User: How can a nanobody grip a site where a helix lies beside a strand, mixing greasy side chains with charges and backbone groups that need hydrogen bonds? My target is an AsnC/Lrp ligand binding domain-containing transcription regulator from Chloroflexota.

Target: MTKKAFVLINTAEGKAREVSDSIKQRNGVVSAHTVTGPYDVIAVVEAEDFTEMGNIVTAKIAHISGVDRWTVCAEHH

Starting nanobody: QVQLVESGGGLVQAGGSLTLSCVASGRIDSSYIMGWFRQAPGKEREFVAAIRWSGGSTNYADSVKGRFTISRDDAKNTVYLQMNSLKPEETAVYYCAALRLRLGLTQSKEDIYWGQGTQVTVSS

Co-folded model of the target and the binder:
């Protein structure tokens, strides 16, 4: 059973497009979007379990140049 | 708060085996996921294996399934990566990582703990 989360990202000034493009190319990332409002990029990620979700965040999002902060919001049903 | 020290890297011939160790200093609790990543020259850092500290559930990259095994020793605060049937393309610096995943809370790069890395070289 897959788990879905929304990763709300703040980037360094002027880096939102570069970060969004980098993130969307990675496995486990369903989509990534530059957005208006208090965040700069929102990524949708899916994983089979909590361990894989943590790995997607660390391997694919958090270490990317230009990513300052993130908040992982699990889908609520 | 958590420092990670890798060891066990070295030179090995293709088809050989190597065990990497990662000792954590500091408190690792049930909310932590620990893992191994690797980075070959000119390539992006890639996921290899992860283990949830509580319960021991594991995940592997498809490229290493069946050949690599991640495990932990709770008493020693240590995570291991047993690598069997090594291939030359697995030459890389291997990094230990720890993250306390905190859903709904803002985190930053300072929340990820990385070791300094250990070189693995697989000769053909």
């Amino acid at each position: 059973m897959t788990k879905k989360a929304f990763v709300l990202i703040n980037t360094a000034e002027g880096k939102a497009r570069e970060v969004s493009d980098s993130i969307k190319q990675r496995n486990g990332v369903v989509s990534a979007h530059t957005v208006t409002g208090p965040y700069d990029v929102i990524a949708v990620v899916e994983a089979e379990d909590f361990t894989e979700m943590g790995n997607i965040v660390t391997a694919k999002i958090a270490h990317i140049s230009g990513v300052d902060r993130w908040t992982v919001c699990a889908e609520h049903h | 708060q958590v420092q990670l020290v890798e060891s066990g890297g070295g030179l090995v011939q293709a088809g050989g085996s190597l065990t990497l160790s990662c000792v954590a200093s500091g408190r690792i609790d049930s909310s932590y996921i620990m893992g191994w990543f690797r980075q070959a020259p000119g390539k992006e850092r890639e996921f290899v294996a992860a283990i949830r500290w509580s319960g021991g559930s594991t995940n592997y990259a498809d490229s290493v399934k069946g050949r690599f095994t991640i495990s932990r020793d709770d008493a020693k605060n240590t995570v291991y990566l047993q690598m069997n049937s090594l291939k030359p393309e697995e030459t890389a610096v291997y990094y230990c990582a720890a993250l306390r995943l905190r859903l709904g809370l803002t985190q930053s790069k300072e929340d990820i703990y990385w070791g300094q890395g250990t070189q693995v070289t697989v000769s053909s």

Reply: It has to cover nonpolar surface while satisfying the polar groups it buries. All structures and outcomes here are computed, so treat them as plausible guesses rather than measurements. Numbering runs sequentially along each chain.

Initially, CDR1, CDR2 and the framework meet the target helix around Phe50 to Ala59, while CDR3 pairs with the backbone of target Trp70 and Val72.

User: What happens if I swap the binder's Ile33 to Val, Ala50 to Glu, Leu105 to Ile and Thr106 to Ile?

Reply: This mutant is predicted to be strongly deleterious, with no reliable pose. Isoleucine cannot replace Thr106's hydrogen bond to target Thr71, and Glu50 may bury a charge, but neither swap is tested alone.

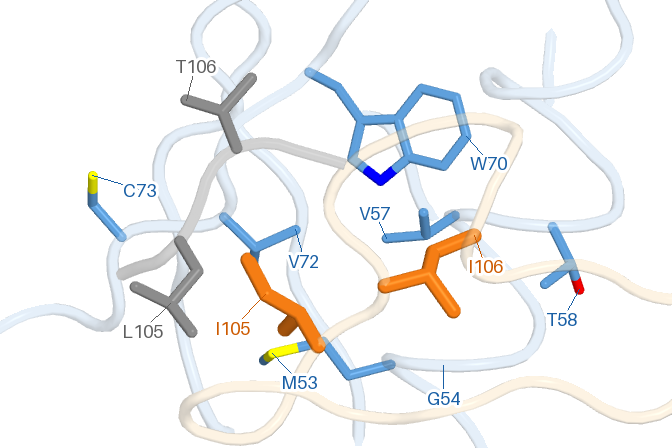
Thr106 to Ile and Leu105 to Ile, overlaid on the earlier pose near target Trp70 and Val72, with old side chains gray, new ones orange and target residues blue. Throughout, dashed lines are the polar contacts of just the one model drawn; the text goes by what most predictions agree on, which may be fewer bonds.

User: Leu101 to Arg and Ser108 to Asn?

Reply: The pair is predicted to be deleterious. Asn108 gains contact with target Arg69, but positions 101 and 33 both lose target Phe50. A charged side chain probably suits that nonpolar patch less well than leucine.

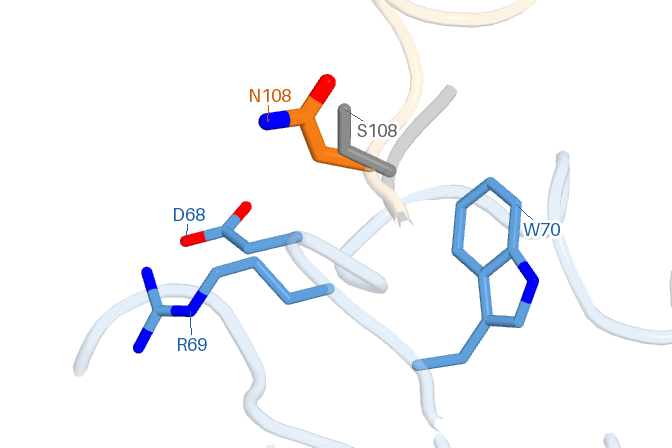
Ser108 to Asn beside target Asp68, Arg69 and Trp70.

User: Ile33 to Thr, Ser57 to Thr, Leu101 to Ile and Thr106 to Ser?

Reply: The prediction is neutral. Thr33 and Thr57 hydrogen-bond to target Asn55, Ile101 moves to target Gly54 and Val57, and Ser106 bonds to target Arg69 instead of Thr71. Lost framework contacts may offset the gains.

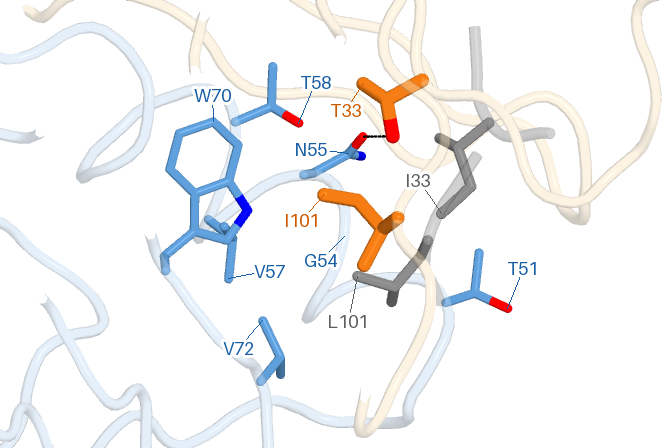
Leu101 to Ile and Ile33 to Thr near target Gly54, Asn55, Val57 and Thr58.

User: Asn59 to Ile, Leu101 to Arg, Leu103 to Gly and Ser108 to Thr?

Reply: These are predicted to be strongly deleterious, and no trustworthy complex emerges. Both leucines cover target Phe50, so removing them plausibly strips away a hydrophobic anchor. The starting design remains the current lead.

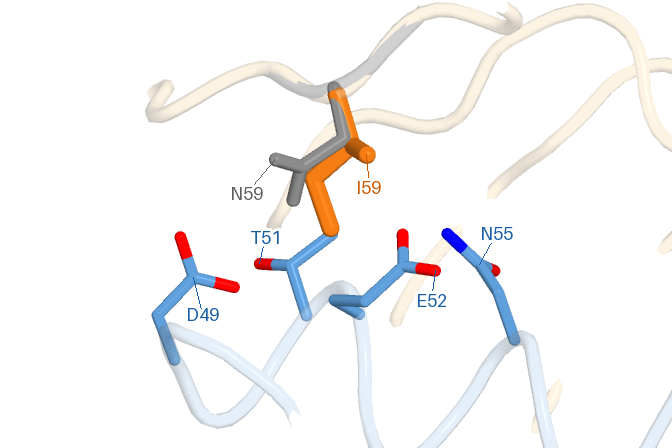
Asn59 to Ile, overlaid on the earlier pose near target Thr51 and Glu52.

User: Ile33 to Thr, Leu99 to Ile, Leu105 to Ser and Gln107 to Tyr?

Reply: This mutant is predicted to be beneficial and becomes the current lead. Position 33 leaves target Phe50 and Thr51 for Gly54, Asn55 and Thr58, where a small polar side chain may fit better. Binder Arg52 gains helix contacts, although some framework contacts go. Ile99 and Tyr107 keep their predecessors' partners, and Ser105 stays peripheral. The four swaps share the credit.

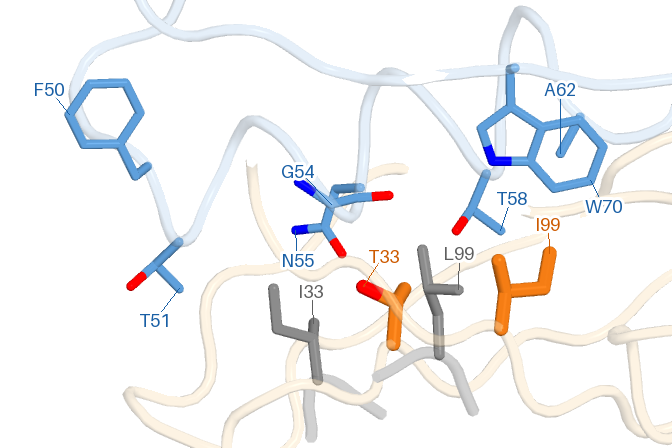
Ile33 to Thr and Leu99 to Ile near target Gly54, Asn55 and Thr58.

User: From there, Ser31 to Asn and Ser57 to Ile?

Reply: Together they are predicted to be deleterious. Ile57 trades serine's hydrogen bonds with target Asn55 for contact with Thr51, and binder Thr33 loses part of its hold on the helix. Position 31 has no lasting target contact either way.

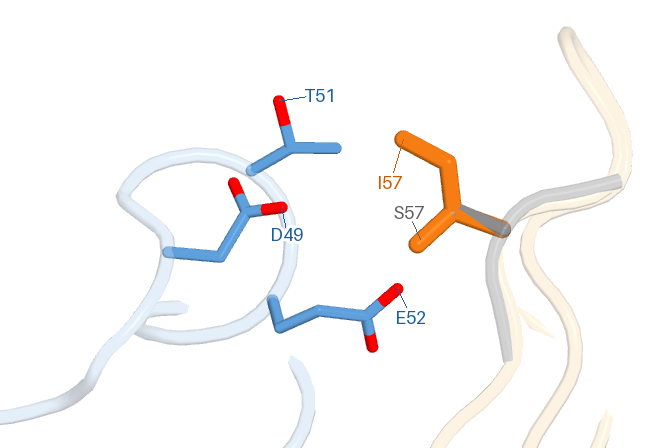
Ser57 to Ile near target Thr51 and Glu52, with the old binder overlaid on the new pose.

User: Arg52 to Lys and Ile112 to Asp?

Reply: The predicted effect is strongly deleterious, leaving no dependable pose. In the current lead, Arg52 hydrogen-bonds to the target helix and Ile112 rests against target Trp70. Placing a carboxylate against that ring is a likely cost.

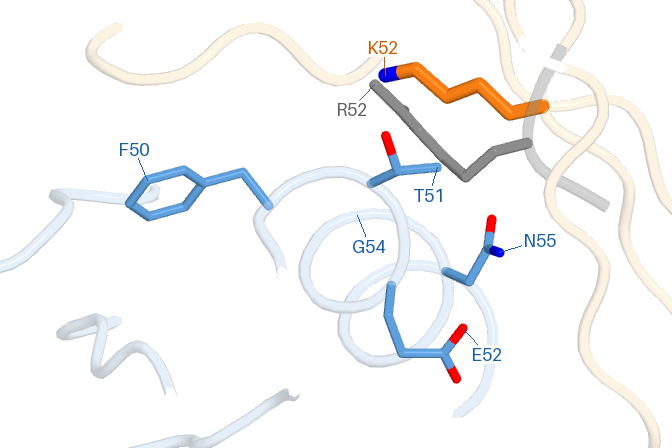
Arg52 to Lys near target Thr51, Gly54 and Asn55.

User: Leu101 to Phe and Glu110 to Lys?

Reply: This pair is predicted to be neutral and is not kept. The larger ring adds contact with target Met53 and Val57, but binder Arg52 loses its bond to the target's Thr51 backbone. Position 110 has no steady partner.

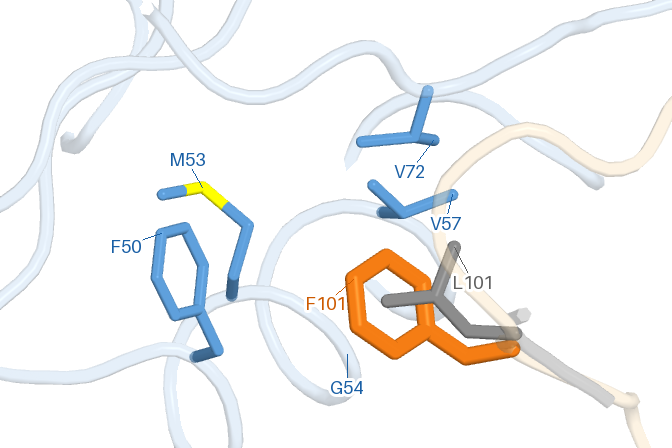
Leu101 to Phe among target Met53, Gly54, Val57 and Val72.

User: Ser31 to Thr, Ser105 to Arg, Thr106 to Leu and Glu110 to Arg?

Reply: The combination is predicted to be deleterious. Leu106 still touches target Arg69 but lacks the hydroxyl that bonds to Thr71. A new bond from Arg105's backbone to that threonine apparently does not compensate. Positions 31 and 110 remain unengaged.

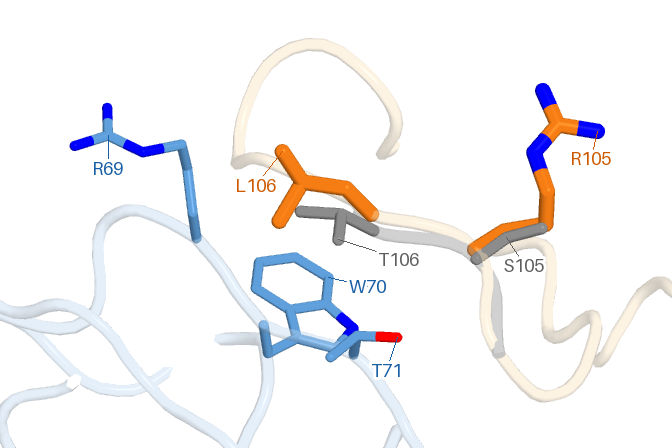
Thr106 to Leu and Ser105 to Arg along target Arg69, Trp70 and Thr71.

User: Ile51 to Met, Leu101 to Ile, Tyr107 to Thr and Ile112 to Phe?

Reply: A deleterious effect is predicted. Ile101 exchanges target Val72 for Val57, Thr107 preserves the backbone pairing, and Met51 only grazes the target. Phe112 reaches target Ala62 and His63 while binder Lys109 loses His63, so the ring may displace a useful neighbour.

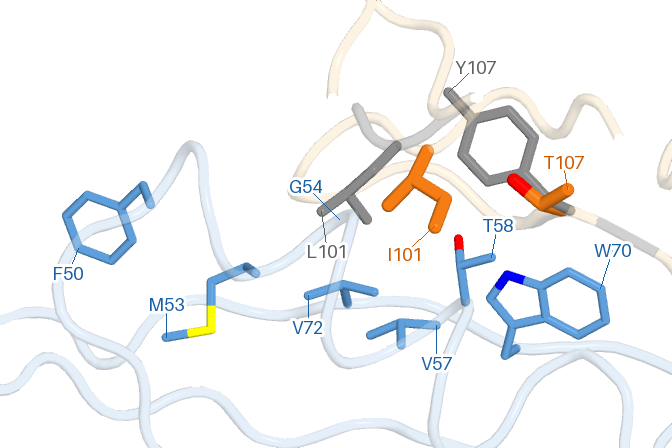
Leu101 to Ile and Tyr107 to Thr near target Val57, Trp70 and Val72.

User: Arg52 to Lys, Ile99 to Leu, Leu101 to Gly and Ser108 to Gly?

Reply: These are predicted to be neutral, so the current lead stands. Lys52 loses arginine's hydrogen bonds but meets target Glu52, Gly101 gives up target Val72, and Leu99 adds target Ala59. Tolerance of lysine here points toward Asp112 as the earlier problem, without proving it.

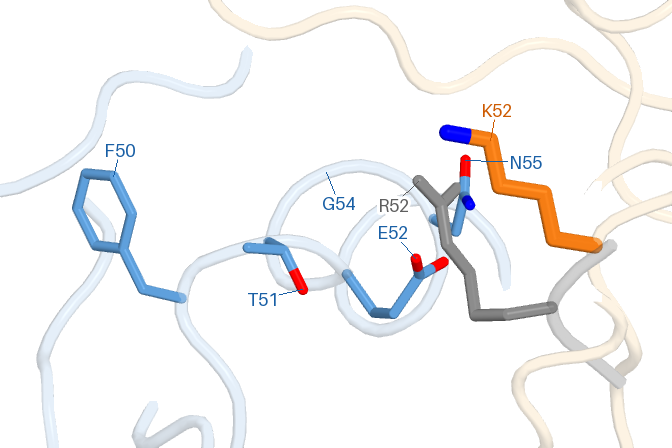
Arg52 to Lys beside target Thr51, Glu52 and Asn55.

User: The binder's Thr33 to Ile, Thr58 to Ala, Leu101 to Ile and Ser108 to Val?

Reply: This mutant is predicted to be deleterious. Ile33 returns to target Thr51, Ile101 loses target Val72, and binder Arg52 loses its helix hydrogen bonds. Ala58 makes no lasting contact. Val108 gains target Arg69, seemingly too little to offset the looser helix fit.

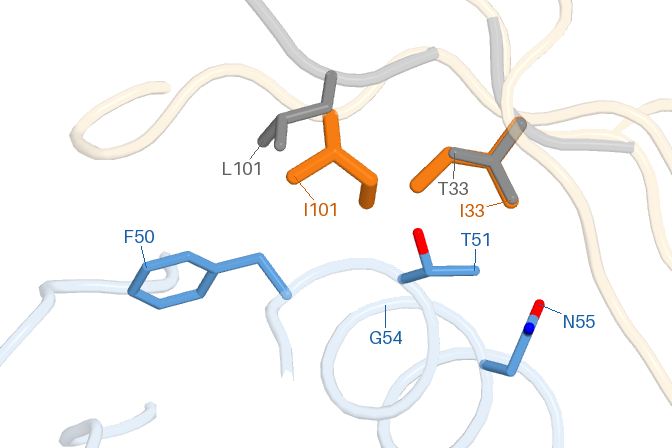
Thr33 to Ile and Leu101 to Ile near target Thr51 and Gly54, with the old binder overlaid on the new pose.

User: Met34 to Ile and Ser57 to Ile?

Reply: The pair is predicted to be beneficial, and both swaps enter the current lead. Ile57 touches target Thr51 while keeping its backbone bond to Asn55, and binder Phe47 and Leu103 gain target Thr58 and Met53, respectively. Ile34 has no steady target contact. Since Ile57 fares worse alongside Asn31, the accompanying CDR1 swap seems to matter, perhaps by shaping the loop.

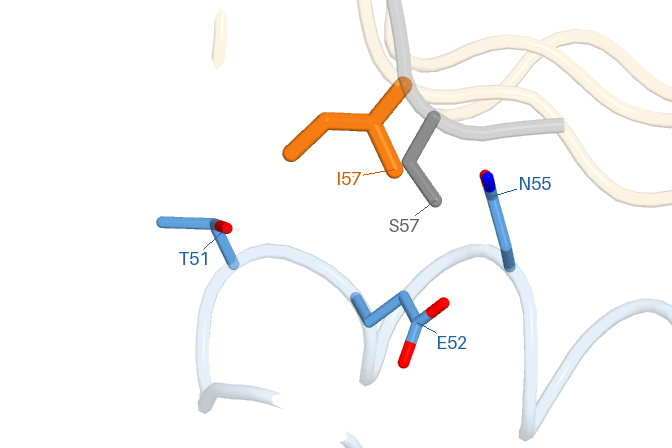
Ser57 to Ile beside target Thr51, Glu52 and Asn55.

User: Ser31 to Asn and Leu101 to Phe?

Reply: Here the prediction is strongly deleterious. Leu101 now touches target Met53, Gly54, Val57 and Val72, whereas Phe101 misses Met53 and Val57. Phenylalanine is tolerated in the earlier mutant, so the changed surroundings or Asn31 may be responsible, though no contact explains a cost from Asn31.

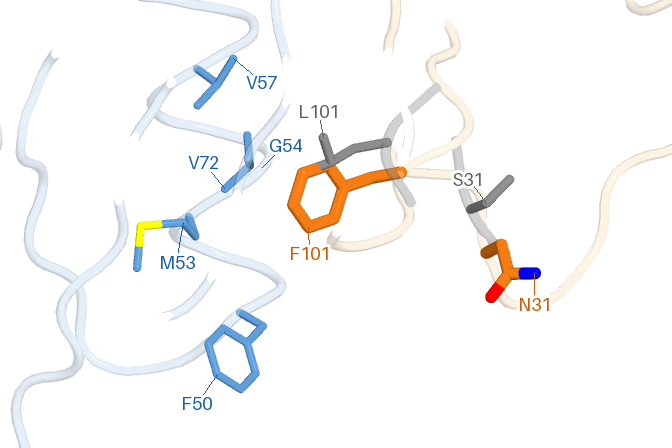
Leu101 to Phe and Ser31 to Asn, with target Met53, Gly54, Val57 and Val72.

User: Gly35 to Leu and Ile57 to Ala?

Reply: They are predicted to be deleterious. Ala57 only brushes target Thr51 and loses the bond to Asn55. Leu35 adds bulk with little contact, and may be what pushes binder Thr33 off the helix.

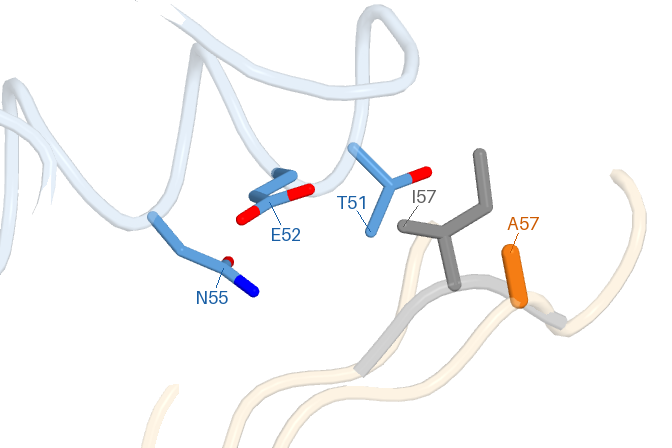
Ile57 to Ala near target Thr51 and Asn55.

User: Ile57 to Leu and Asn59 to Tyr?

Reply: A beneficial effect is predicted, making this the current lead. Leu57 shifts to target Glu52 and retains the backbone bond to Asn55. Tyr59 extends from target Asn55 to Ala59 and hydrogen-bonds to Lys60. Its long ring and hydroxyl plausibly suit this partly polar surface. Binder Lys109 also gains a salt bridge with target Asp68.

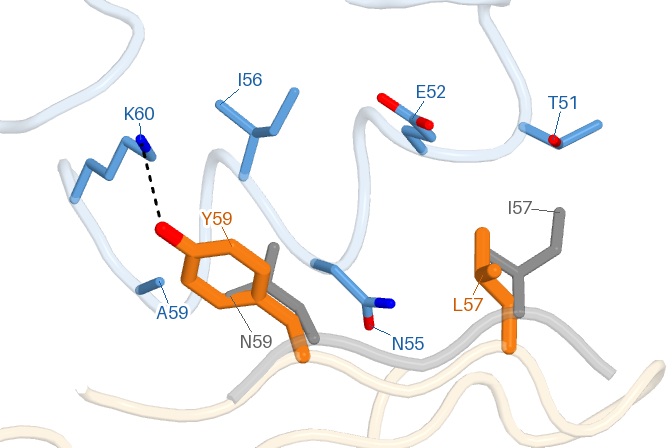
Ile57 to Leu and Asn59 to Tyr along target Glu52, Asn55, Ala59 and Lys60.

User: Gly55 to Asp, Tyr59 to Asn, Ile99 to Lys and Tyr107 to Phe?

Reply: This mutant is predicted to be strongly deleterious. The pose shifts, Asn59 loses tyrosine's partners, and binder Thr33 loses its helix contacts. Lys99 brings charge where isoleucine lies against target Thr58 and Ala62, which may contribute. Phe107 keeps target Trp70, and Asp55 has no steady partner.

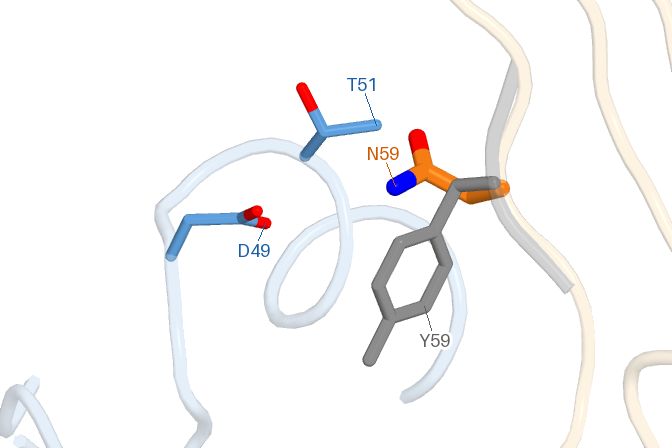
Tyr59 to Asn near target Asp49 and Thr51, with the old binder overlaid on the new pose.

User: Leu57 to Ser and Ser105 to Arg?

Reply: These swaps are predicted to be neutral and are not kept. Ser57 replaces contact with target Glu52 by a side-chain hydrogen bond to Asn55, possibly an even trade. Arg105, like serine, only skims the target strand.

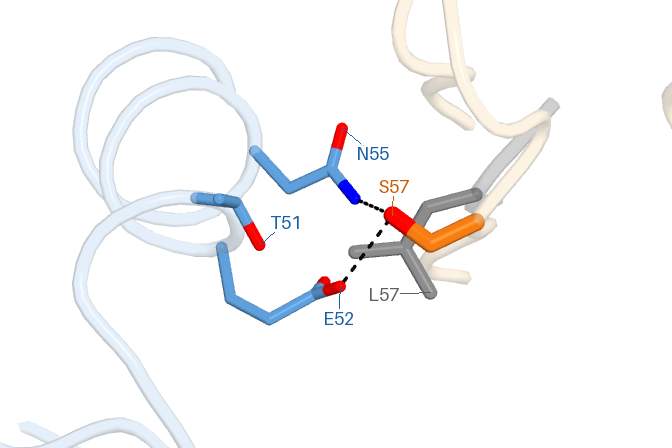
Leu57 to Ser beside target Glu52 and Asn55.

User: Which design is best overall?

Reply: The current lead, predicted to be far better than the start, carries Ile33 to Thr, Met34 to Ile, Ser57 to Leu, Asn59 to Tyr, Leu99 to Ile, Leu105 to Ser and Gln107 to Tyr. Its interface is confidently modelled.

Sequence: QVQLVESGGGLVQAGGSLTLSCVASGRIDSSYTIGWFRQAPGKEREFVAAIRWSGGLTYYADSVKGRFTISRDDAKNTVYLQMNSLKPEETAVYYCAAIRLRLGSTYSKEDIYWGQGTQVTVSS

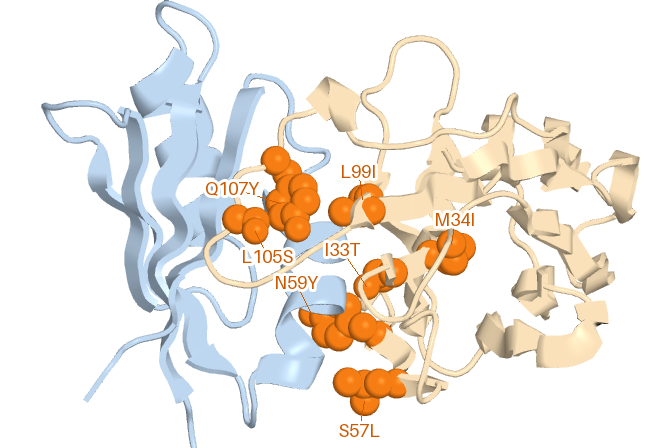
The final complex, with the target pale blue, the binder pale orange and side chains that differ from the start as orange spheres.

User: What does this target want from a binder?

Reply: Along the target strand, the predictions favor backbone pairing from binder Gly104, Tyr107 and Lys109, supported by a hydroxyl at 106 and Lys109's positive charge near target Asp68. Aliphatic binder residues at 99, 101, 103 and 112 cover the nonpolar surface spanning helix and strand, though 101 tolerates other sizes in some combinations.

Along the helix, they favor the binder's small polar Thr33, hydrogen-bonding Arg52 and aromatic Tyr59, backed by framework Phe37 and Phe47. At binder position 57, keeping the backbone bond to target Asn55 seems to matter more than side-chain type.

They disfavor mutants with charge at binder positions 99, 101 or 112, bulk at 35, glycine at 103 or asparagine at 31. Each warning comes from combined swaps, so individual blame remains an inference.